# Reading a nanobody interface, side chain by side chain

Target, a putative bacterial pterin-4-alpha-carbinolamine dehydratase: MATLSEAELQEGLERLAGWQVVEGRLEKTFAFKTYPEGVAFAVKVALLAERTDHHPDSLEVRWGQVRVAYVTHSAGGITRLDLEAAAQVDALV

Starting nanobody: DVQLQESGGGSVQAGGSLTLSCTASGLTFNSPVMGWYRQAPGKERELIATILINGRTNYKDSVQGRFIITRDNTGDNTKSTVTLQMNRLKPEDTAVYYCNTYSFRTGDNTWGQGTRVTVSS

Structure prediction before any mutation:
């Protein structure tokens, strides 16, 4: 899977809400009213990753927040796998 | 090939409502995101609402709370109908509205021909 051009990345980002590129990774922080809701969401993200065989580069659970980050290390950058994963994660909320 | 058929445009007084409809056919596996863009005279086309196959929606701030996007899919996901209910319309909503499909997996885009919405003061 090839890394996305700047134009391709921006085209995908405009169809996503709240995802940004931070230090070369596609990231979003999700807010939850309670810690258990965040944990449940993180489990859903982990199970999605297993089903699709594409795992977040990081998945961080904090009080009231879950931060999800994607990058395709084998490609050295952000790919369409990362954009698709971001959209699938949004559908879990 | 994906084919889009838009309808529902027209003229309305400020404060009024219109409903746009878009039927997409020829959709393939990994159903694409669908959405509505608009282009006012002399401006760039802008994304205003998106909807995923599972119903998850996103809206541009300028339409949040006034526009409602919904989606109905066939059981095999080869056809979808997307509706944009536009309420409390303002003159600045005057534009040509385009239905769009986009695949995150492939980057493929398909556009409708557009339907004109005019909002008078």
């Amino acid at each position: 899977m090839a890394t996305l051009s700047e134009a391709e990345l921006q085209e995908g980002l405009e169809r996503l809400a709240g995802w940004q590129v931070v230090e070369g990774r596609l990231e979003k922080t999700f807010a939850f009213k309670t810690y258990p809701e965040g944990v449940a969401f993180a489990v859903k993200v982990a199970l999605l990753a297993e089903r699709t065989d594409h795992h977040p580069d990081s998945l961080e659970v904090r009080w009231g927040q879950v931060r999800v980050a994607y990058v395709t290390h084998s490609a050295g950058g952000i790919t369409r796998l990362d954009l698709e994963a971001a959209a699938q994660v949004d559908a879990l909320v | 090939d994906v084919q889009l058929q838009e309808s529902g445009g027209g003229s309305v007084q400020a404060g009024g409502s219109l409903t746009l409809s878009c039927t997409a056919s020829g959709l393939t596996f990994n159903s694409p995101v669908m959405g509505w863009y608009r282009q006012a005279p002399g401006k760039e086309r802008e994304l205003i609402a998106t909807i995923l196959i599972n119903g998850r929606t996103n809206y541009k701030d300028s339409v949040q709370g006034r526009f409602i996007i919904t989606r109905d899919n066939t059981g095999d996901n080869t056809k979808s109908t997307v509706t944009l209910q536009m309420n409390r319309l303002k003159p600045e909503d005057t534009a040509v509205y385009y239905c769009n499909t986009y695949s995150f997996r492939t980057g493929d885009n398909t556009w409708g021909q557009g339907t004109r919405v005019t909002v008078s003061s």

The site is a mostly helical surface. The nanobody's CDR3 loop lies against the target's Glu11, Gly12, Arg15, Leu16, Arg80, Leu83, Glu84 and Ala87, while CDR2 reaches target Ala17 and Ala91. Binder Val33 in CDR1 and the framework residue Tyr37 also meet target Arg15, and framework Leu47 rests on target Glu14.

All structures and effects described here come from prediction and may not reflect real binding. Residues are numbered sequentially along each chain, without an antibody numbering scheme. Each round makes one or more replacements in the best design so far and is judged against that design.

## CDR2 at the rim of the site

Under R56Q, interaction with the target is predicted to be essentially unaffected. Binder Arg56 sits near target Lys28, placing two positive charges close together. Glutamine removes that pairing and packs on target Asp90, but the repulsion apparently costs little, and the starting design stays.

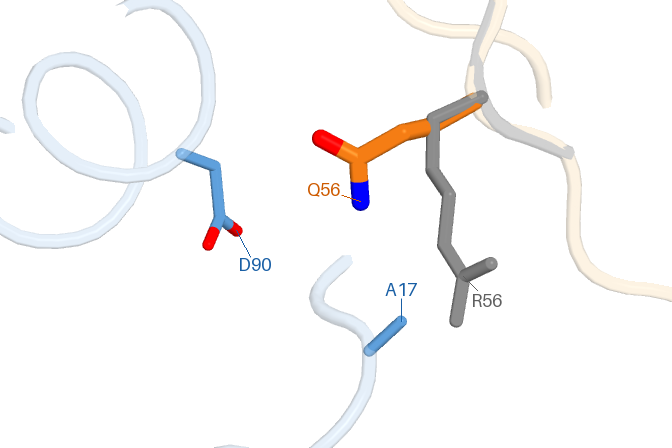
R56Q near target Ala17 and Asp90, with the old binder laid onto the new pose, the old side chain gray, the new one orange and target residues blue. Throughout, dashed lines are the polar contacts of just the one model drawn; the text follows the consensus of the predictions, so the two can differ.

When R56I is introduced, the modelled complex is about as tight as before. Isoleucine also rests on target Asp90, and binder Asn58 gains a hydrogen bond to the backbone of target Glu14. Position 56 seems to accept charged, polar and hydrophobic side chains alike, and Arg56 remains.

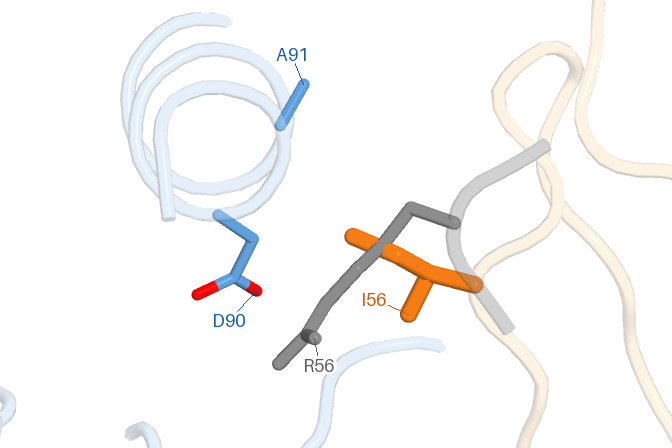
R56I beside target Asp90 and Ala91.

## CDR3 against the helices

With N100M included, the binder is expected to fall far short of the best design so far. Binder Asn100 hydrogen-bonds to target Arg15, whose guanidinium group offers donors that suit an amide oxygen. Methionine is longer and a poor acceptor, which may explain why the variant has no reliable pose. Asn100 stays.

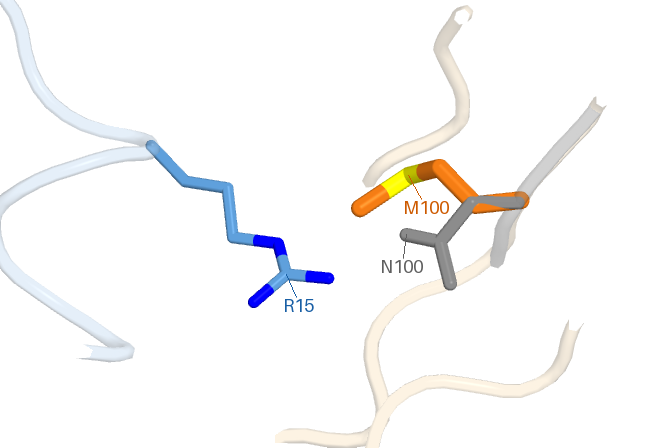
N100M near target Arg15, with the variant laid onto the earlier design's pose.

The F104W variant is predicted to associate less readily than the best design so far. Binder Phe104 nestles among target Gly12, Arg15, Leu16, Leu83, Glu84 and Ala87, and its backbone hydrogen-bonds to target Arg80. Tryptophan keeps all of this, and binder Asn58 gains a hydrogen bond to the target's Glu14 backbone, so the contacts do not explain the decline. The larger ring may fit less comfortably, and it is not adopted.

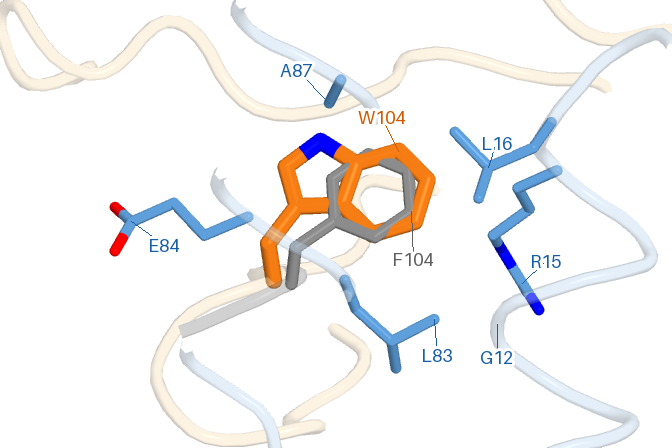
F104W among target Gly12, Arg15, Leu16, Leu83, Glu84 and Ala87.

Under F104L, the computed interaction is disfavoured. Leucine only grazes target Leu16, Arg80, Leu83, Glu84 and Ala87, losing the close packing and the backbone hydrogen bond. Hydrophobicity alone appears insufficient without the reach and flat face of the phenyl ring, so Phe104 remains.

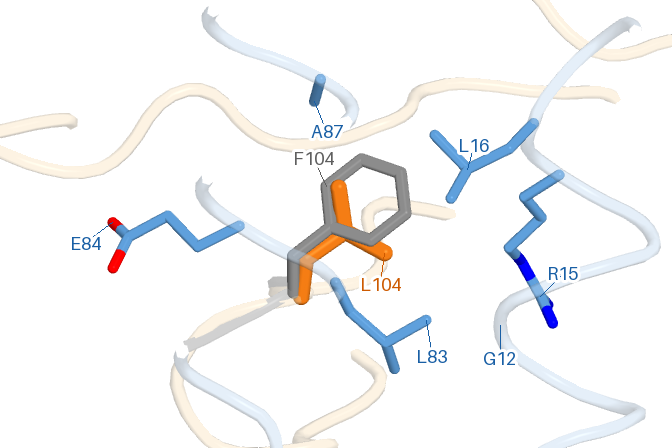
F104L with target Gly12, Arg15, Leu16, Leu83, Glu84 and Ala87.

When R105P is introduced, the predicted complex is much the same in strength. Binder Arg105 packs on target Glu84 and forms a salt bridge with it. Proline keeps the packing but not the bridge, and binder Leu47 loses touch with target Glu14. The bridge thus looks dispensable here, though with nothing gained, Arg105 stays.

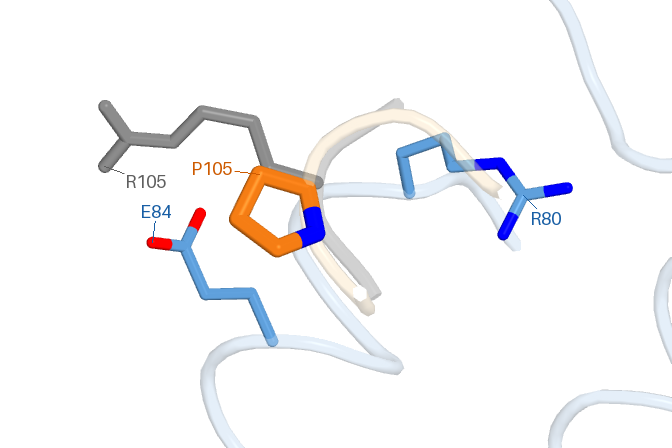
R105P near target Arg80 and Glu84.

## The flanks of CDR2 and CDR3

With T57A included, the binder is expected to outbind the best design so far. Neither threonine nor alanine at this CDR2 position makes steady contact with the target, so the contacts offer no explanation. An effect on the loop's own shape is possible, and Ala57 is carried forward.

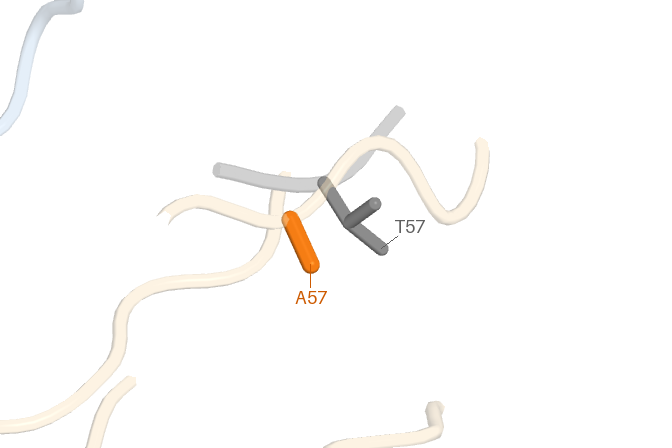
T57A, with no target residue close enough to be drawn.

The S103Y variant is predicted to associate more readily than the best design so far. Binder Ser103, in CDR3, only brushes target Arg80, and tyrosine has no steady target contact at all. The gains appear in CDR2, where binder Leu52 and Arg56 pack on target Asp90, and Asn58 on target Ala17. This suggests an indirect change in how the nanobody sits, and Tyr103 joins Ala57.

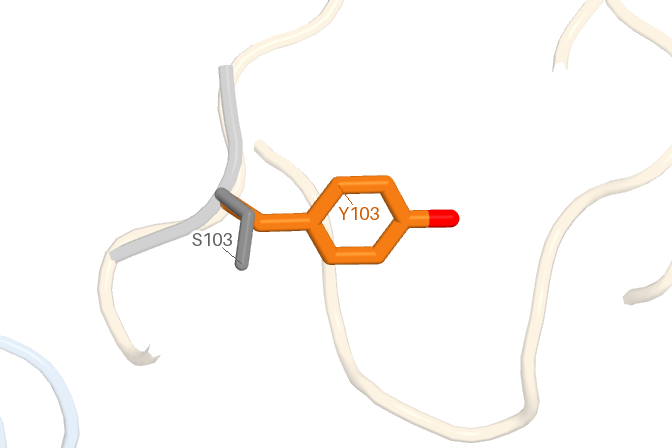
S103Y, with no target residue near enough to appear.

Under R56A+Y103S+N109D, the modelled interaction is strongly disfavoured. Alanine gives up the packing and backbone hydrogen bond that binder Arg56 now makes with target Asp90, and serine undoes the previous round. In CDR3, Asn109 hydrogen-bonds to target Glu11 and Arg15, whereas aspartate forms a salt bridge with Arg15 alone and may be repelled by Glu11.

Binder Asn58 gains a hydrogen bond to the target's Leu16 backbone, but Tyr37 loses its bond to target Glu14, Asn100 its bond to Arg15, and Tyr102 its packing on Glu11. A new salt bridge evidently need not outweigh a disturbed network. The blame cannot be divided among the replacements, and none is kept.

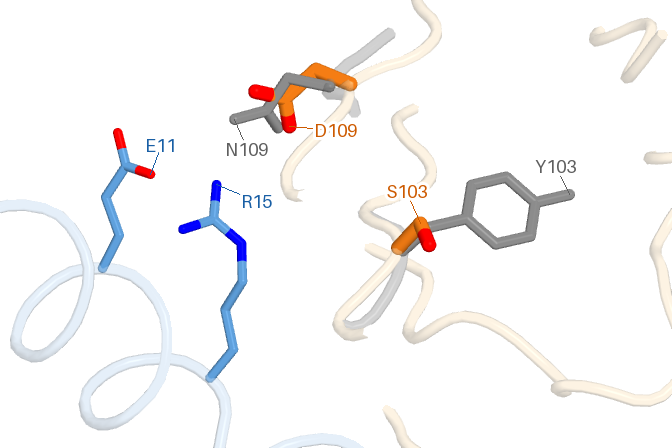
N109D and Y103S, with target Glu11 and Arg15.

When R105V is introduced, the predicted complex is weaker. Binder Arg105 by now packs on target Leu81 as well as pairing with Glu84, and valine retains only packing on Glu84. Proline lost the salt bridge without a penalty, so charge alone is an unlikely explanation. The lost Leu81 contact or valine's different backbone preferences may matter, and Arg105 stays.

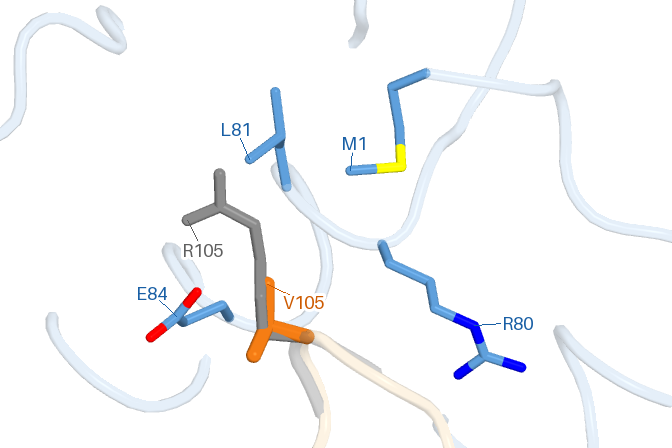
R105V near target Met1, Arg80, Leu81 and Glu84.

## The contact faces of the loops

With T50Y+I53F+R56I included, the binder is expected to outperform the best design so far. In CDR2, Thr50 hardly reaches target Arg15, while the longer tyrosine packs on it and hydrogen-bonds to the backbone of target Arg15 and Ala17. Binder Phe53 packs on target Ala91, where Ile53 had no steady contact. Ile56 trades arginine's contacts with target Asp90 for packing on Ala91, whose methyl group suits nonpolar neighbours.

R56I was neutral in the starting design, which hints that the aromatic residues contribute, but no variant separates their effects. All three replacements are carried forward.

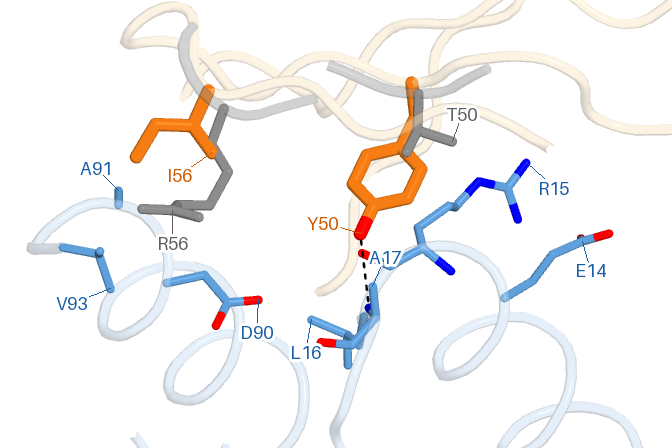
R56I and T50Y, with target residues including Arg15, Ala17, Asp90 and Ala91.

The F53L+Y102L+G107T variant is predicted to associate far less readily than the best design so far, and it finds no dependable pose. It removes the binder's Phe53 ring from target Ala91, along with Tyr102, which packs on target Glu11, Gly12 and Arg15 and hydrogen-bonds to Arg80. Leucine has neither tyrosine's flat ring nor its hydroxyl. Threonine also adds bulk at binder Gly107, which skims target Glu11 and Arg80. Any of these could be responsible, and all are discarded.

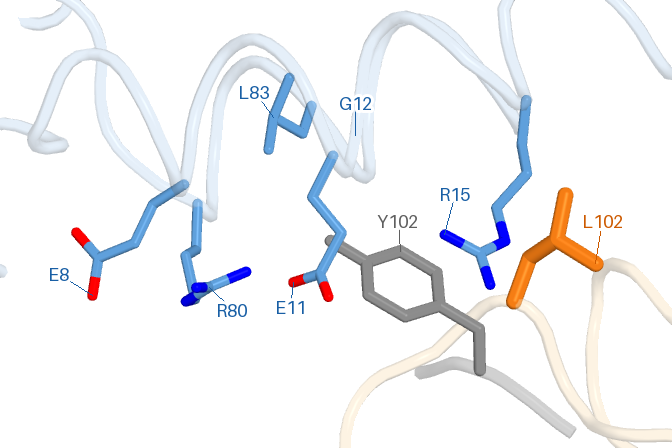
Y102L among target Glu11, Gly12, Arg15 and Arg80, with the variant laid onto the earlier design's pose.

Under G107E, the computed interaction is heavily disfavoured, again without a trustworthy pose. Binder Gly107 makes only faint contact, but CDR3 may need its small size or backbone freedom, which threonine would also remove. Glutamate additionally brings negative charge near target Glu8 and Glu11. Glycine stays.

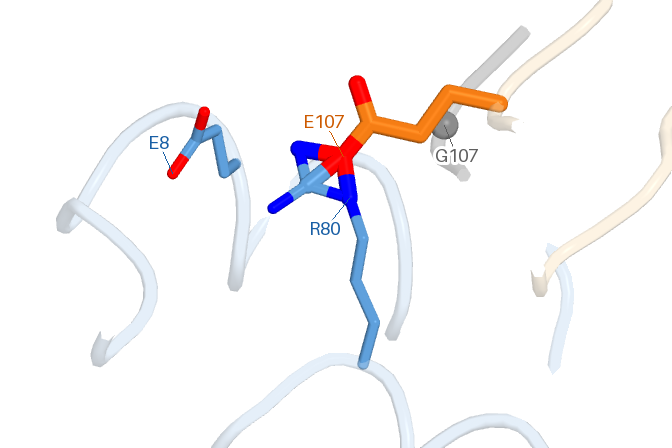
G107E near target Glu8 and Arg80.

When F104H is introduced, the predicted complex is much weaker, and its arrangement is uncertain. Histidine is aromatic, but smaller and more polar than phenylalanine. It is probably a poor match for the pocket lined by target Leu16, Leu83 and Ala87, and binder Phe104 is retained.

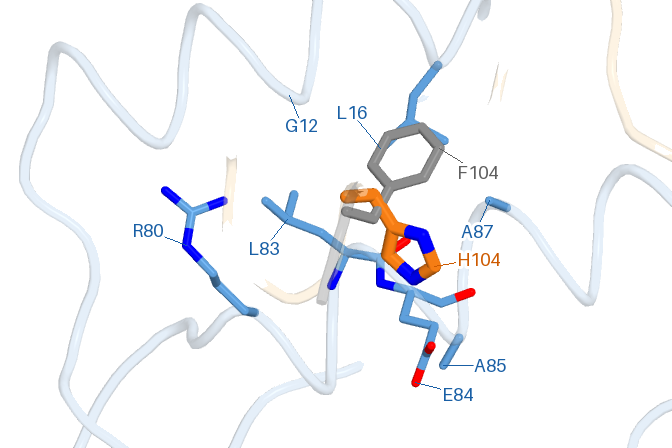
F104H near target Gly12, Leu16, Leu83 and Ala87, with the variant laid onto the earlier design's pose.

With N54L included, the binder is expected to bind far more weakly than the best design so far. Binder Asn54 packs on target Ala91 and hydrogen-bonds to its backbone, while leucine, similar in size but nonpolar, scarcely touches it. Binder Leu52 also comes away from target Asp90 and Ala91, and Ile56 from Ala91. The hydrogen bond seems to hold CDR2 in place for its neighbours to pack, so Asn54 stays.

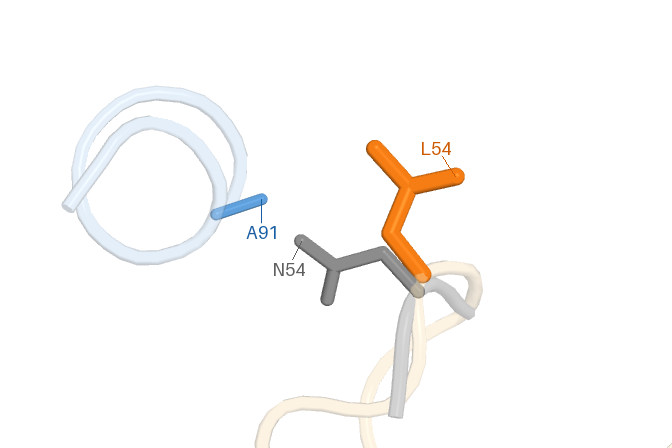
N54L beside target Ala91.

The F104I variant is predicted to associate much less readily than the best design so far. Isoleucine preserves the backbone hydrogen bond to target Arg80 and packing on Leu83 and Glu84, but loses target Gly12, Arg15, Leu16 and Ala87. It apparently covers just one side of the pocket that phenylalanine spans, and it is set aside.

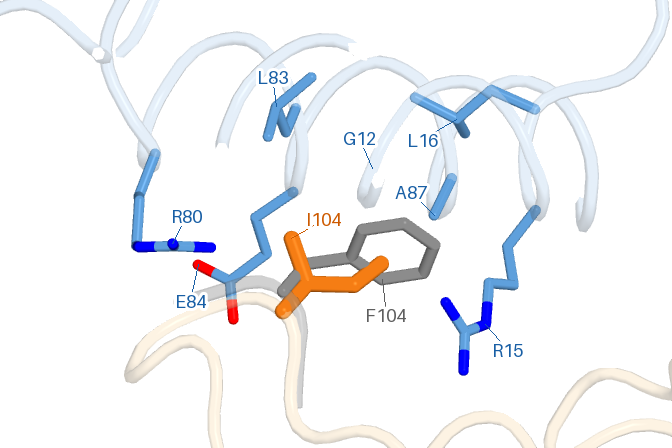
F104I among target Gly12, Arg15, Leu16, Arg80, Leu83, Glu84 and Ala87.

Under F53Y, the modelled interaction is largely unaffected. Both rings pack on target Ala91, and the added hydroxyl finds no target partner. Either seems to serve, and binder Phe53 stays.

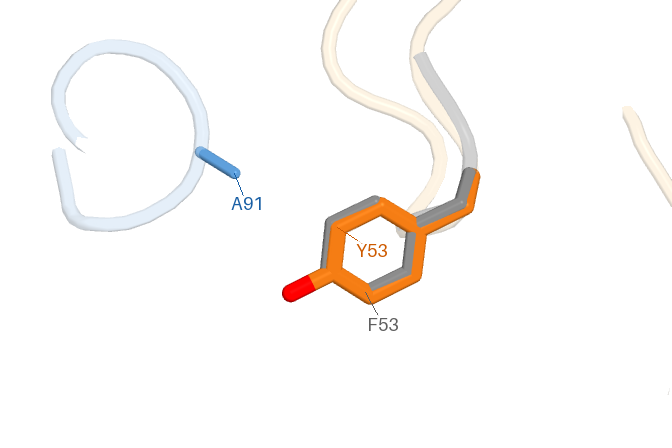
F53Y beside target Ala91.

## What the target wants

The best design overall carries T50Y+I53F+R56I+T57A+S103Y. It is predicted to bind far better than the starting nanobody, with a confidently modelled interface.

Its sequence: DVQLQESGGGSVQAGGSLTLSCTASGLTFNSPVMGWYRQAPGKERELIAYILFNGIANYKDSVQGRFIITRDNTGDNTKSTVTLQMNRLKPEDTAVYYCNTYYFRTGDNTWGQGTRVTVSS

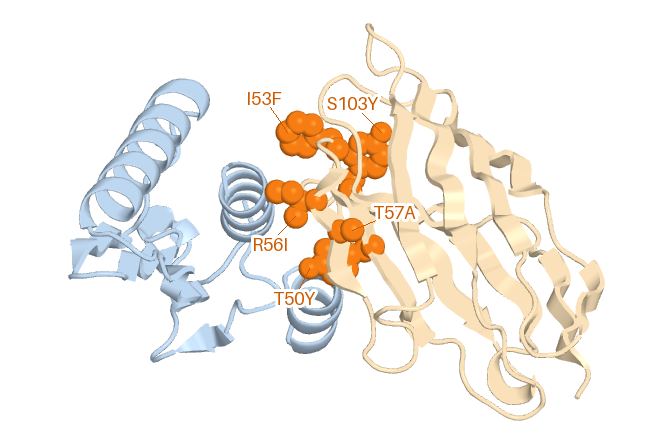
The whole final complex, with the target pale blue, the binder pale orange and side chains that differ from the start as orange spheres.

The predictions favour a phenyl ring at binder position 104, filling the pocket between target Gly12, Leu16, Leu83 and Ala87. Around target Arg15, they favour neutral hydrogen-bonding partners (binder Tyr37, Tyr50, Asn100 and Asn109), with Tyr102 lying across to target Arg80. Of these, only Asn100 is tested alone.

At target Asp90 and Ala91, the favoured arrangement is a hydrogen bond from binder Asn54 to the Ala91 backbone, surrounded by nonpolar packing from Leu52, Ile56 and either phenylalanine or tyrosine at 53. Binder Ala57 and Tyr103 appear to help indirectly, and Arg105 suits target Leu81 and Glu84, although proline was tolerated in the starting design.

The predictions argue against larger, aliphatic or polar substitutes for binder Phe104, against hydrophobic replacements for Asn54 or Asn100, against valine at 105, and against adding bulk or negative charge at Gly107.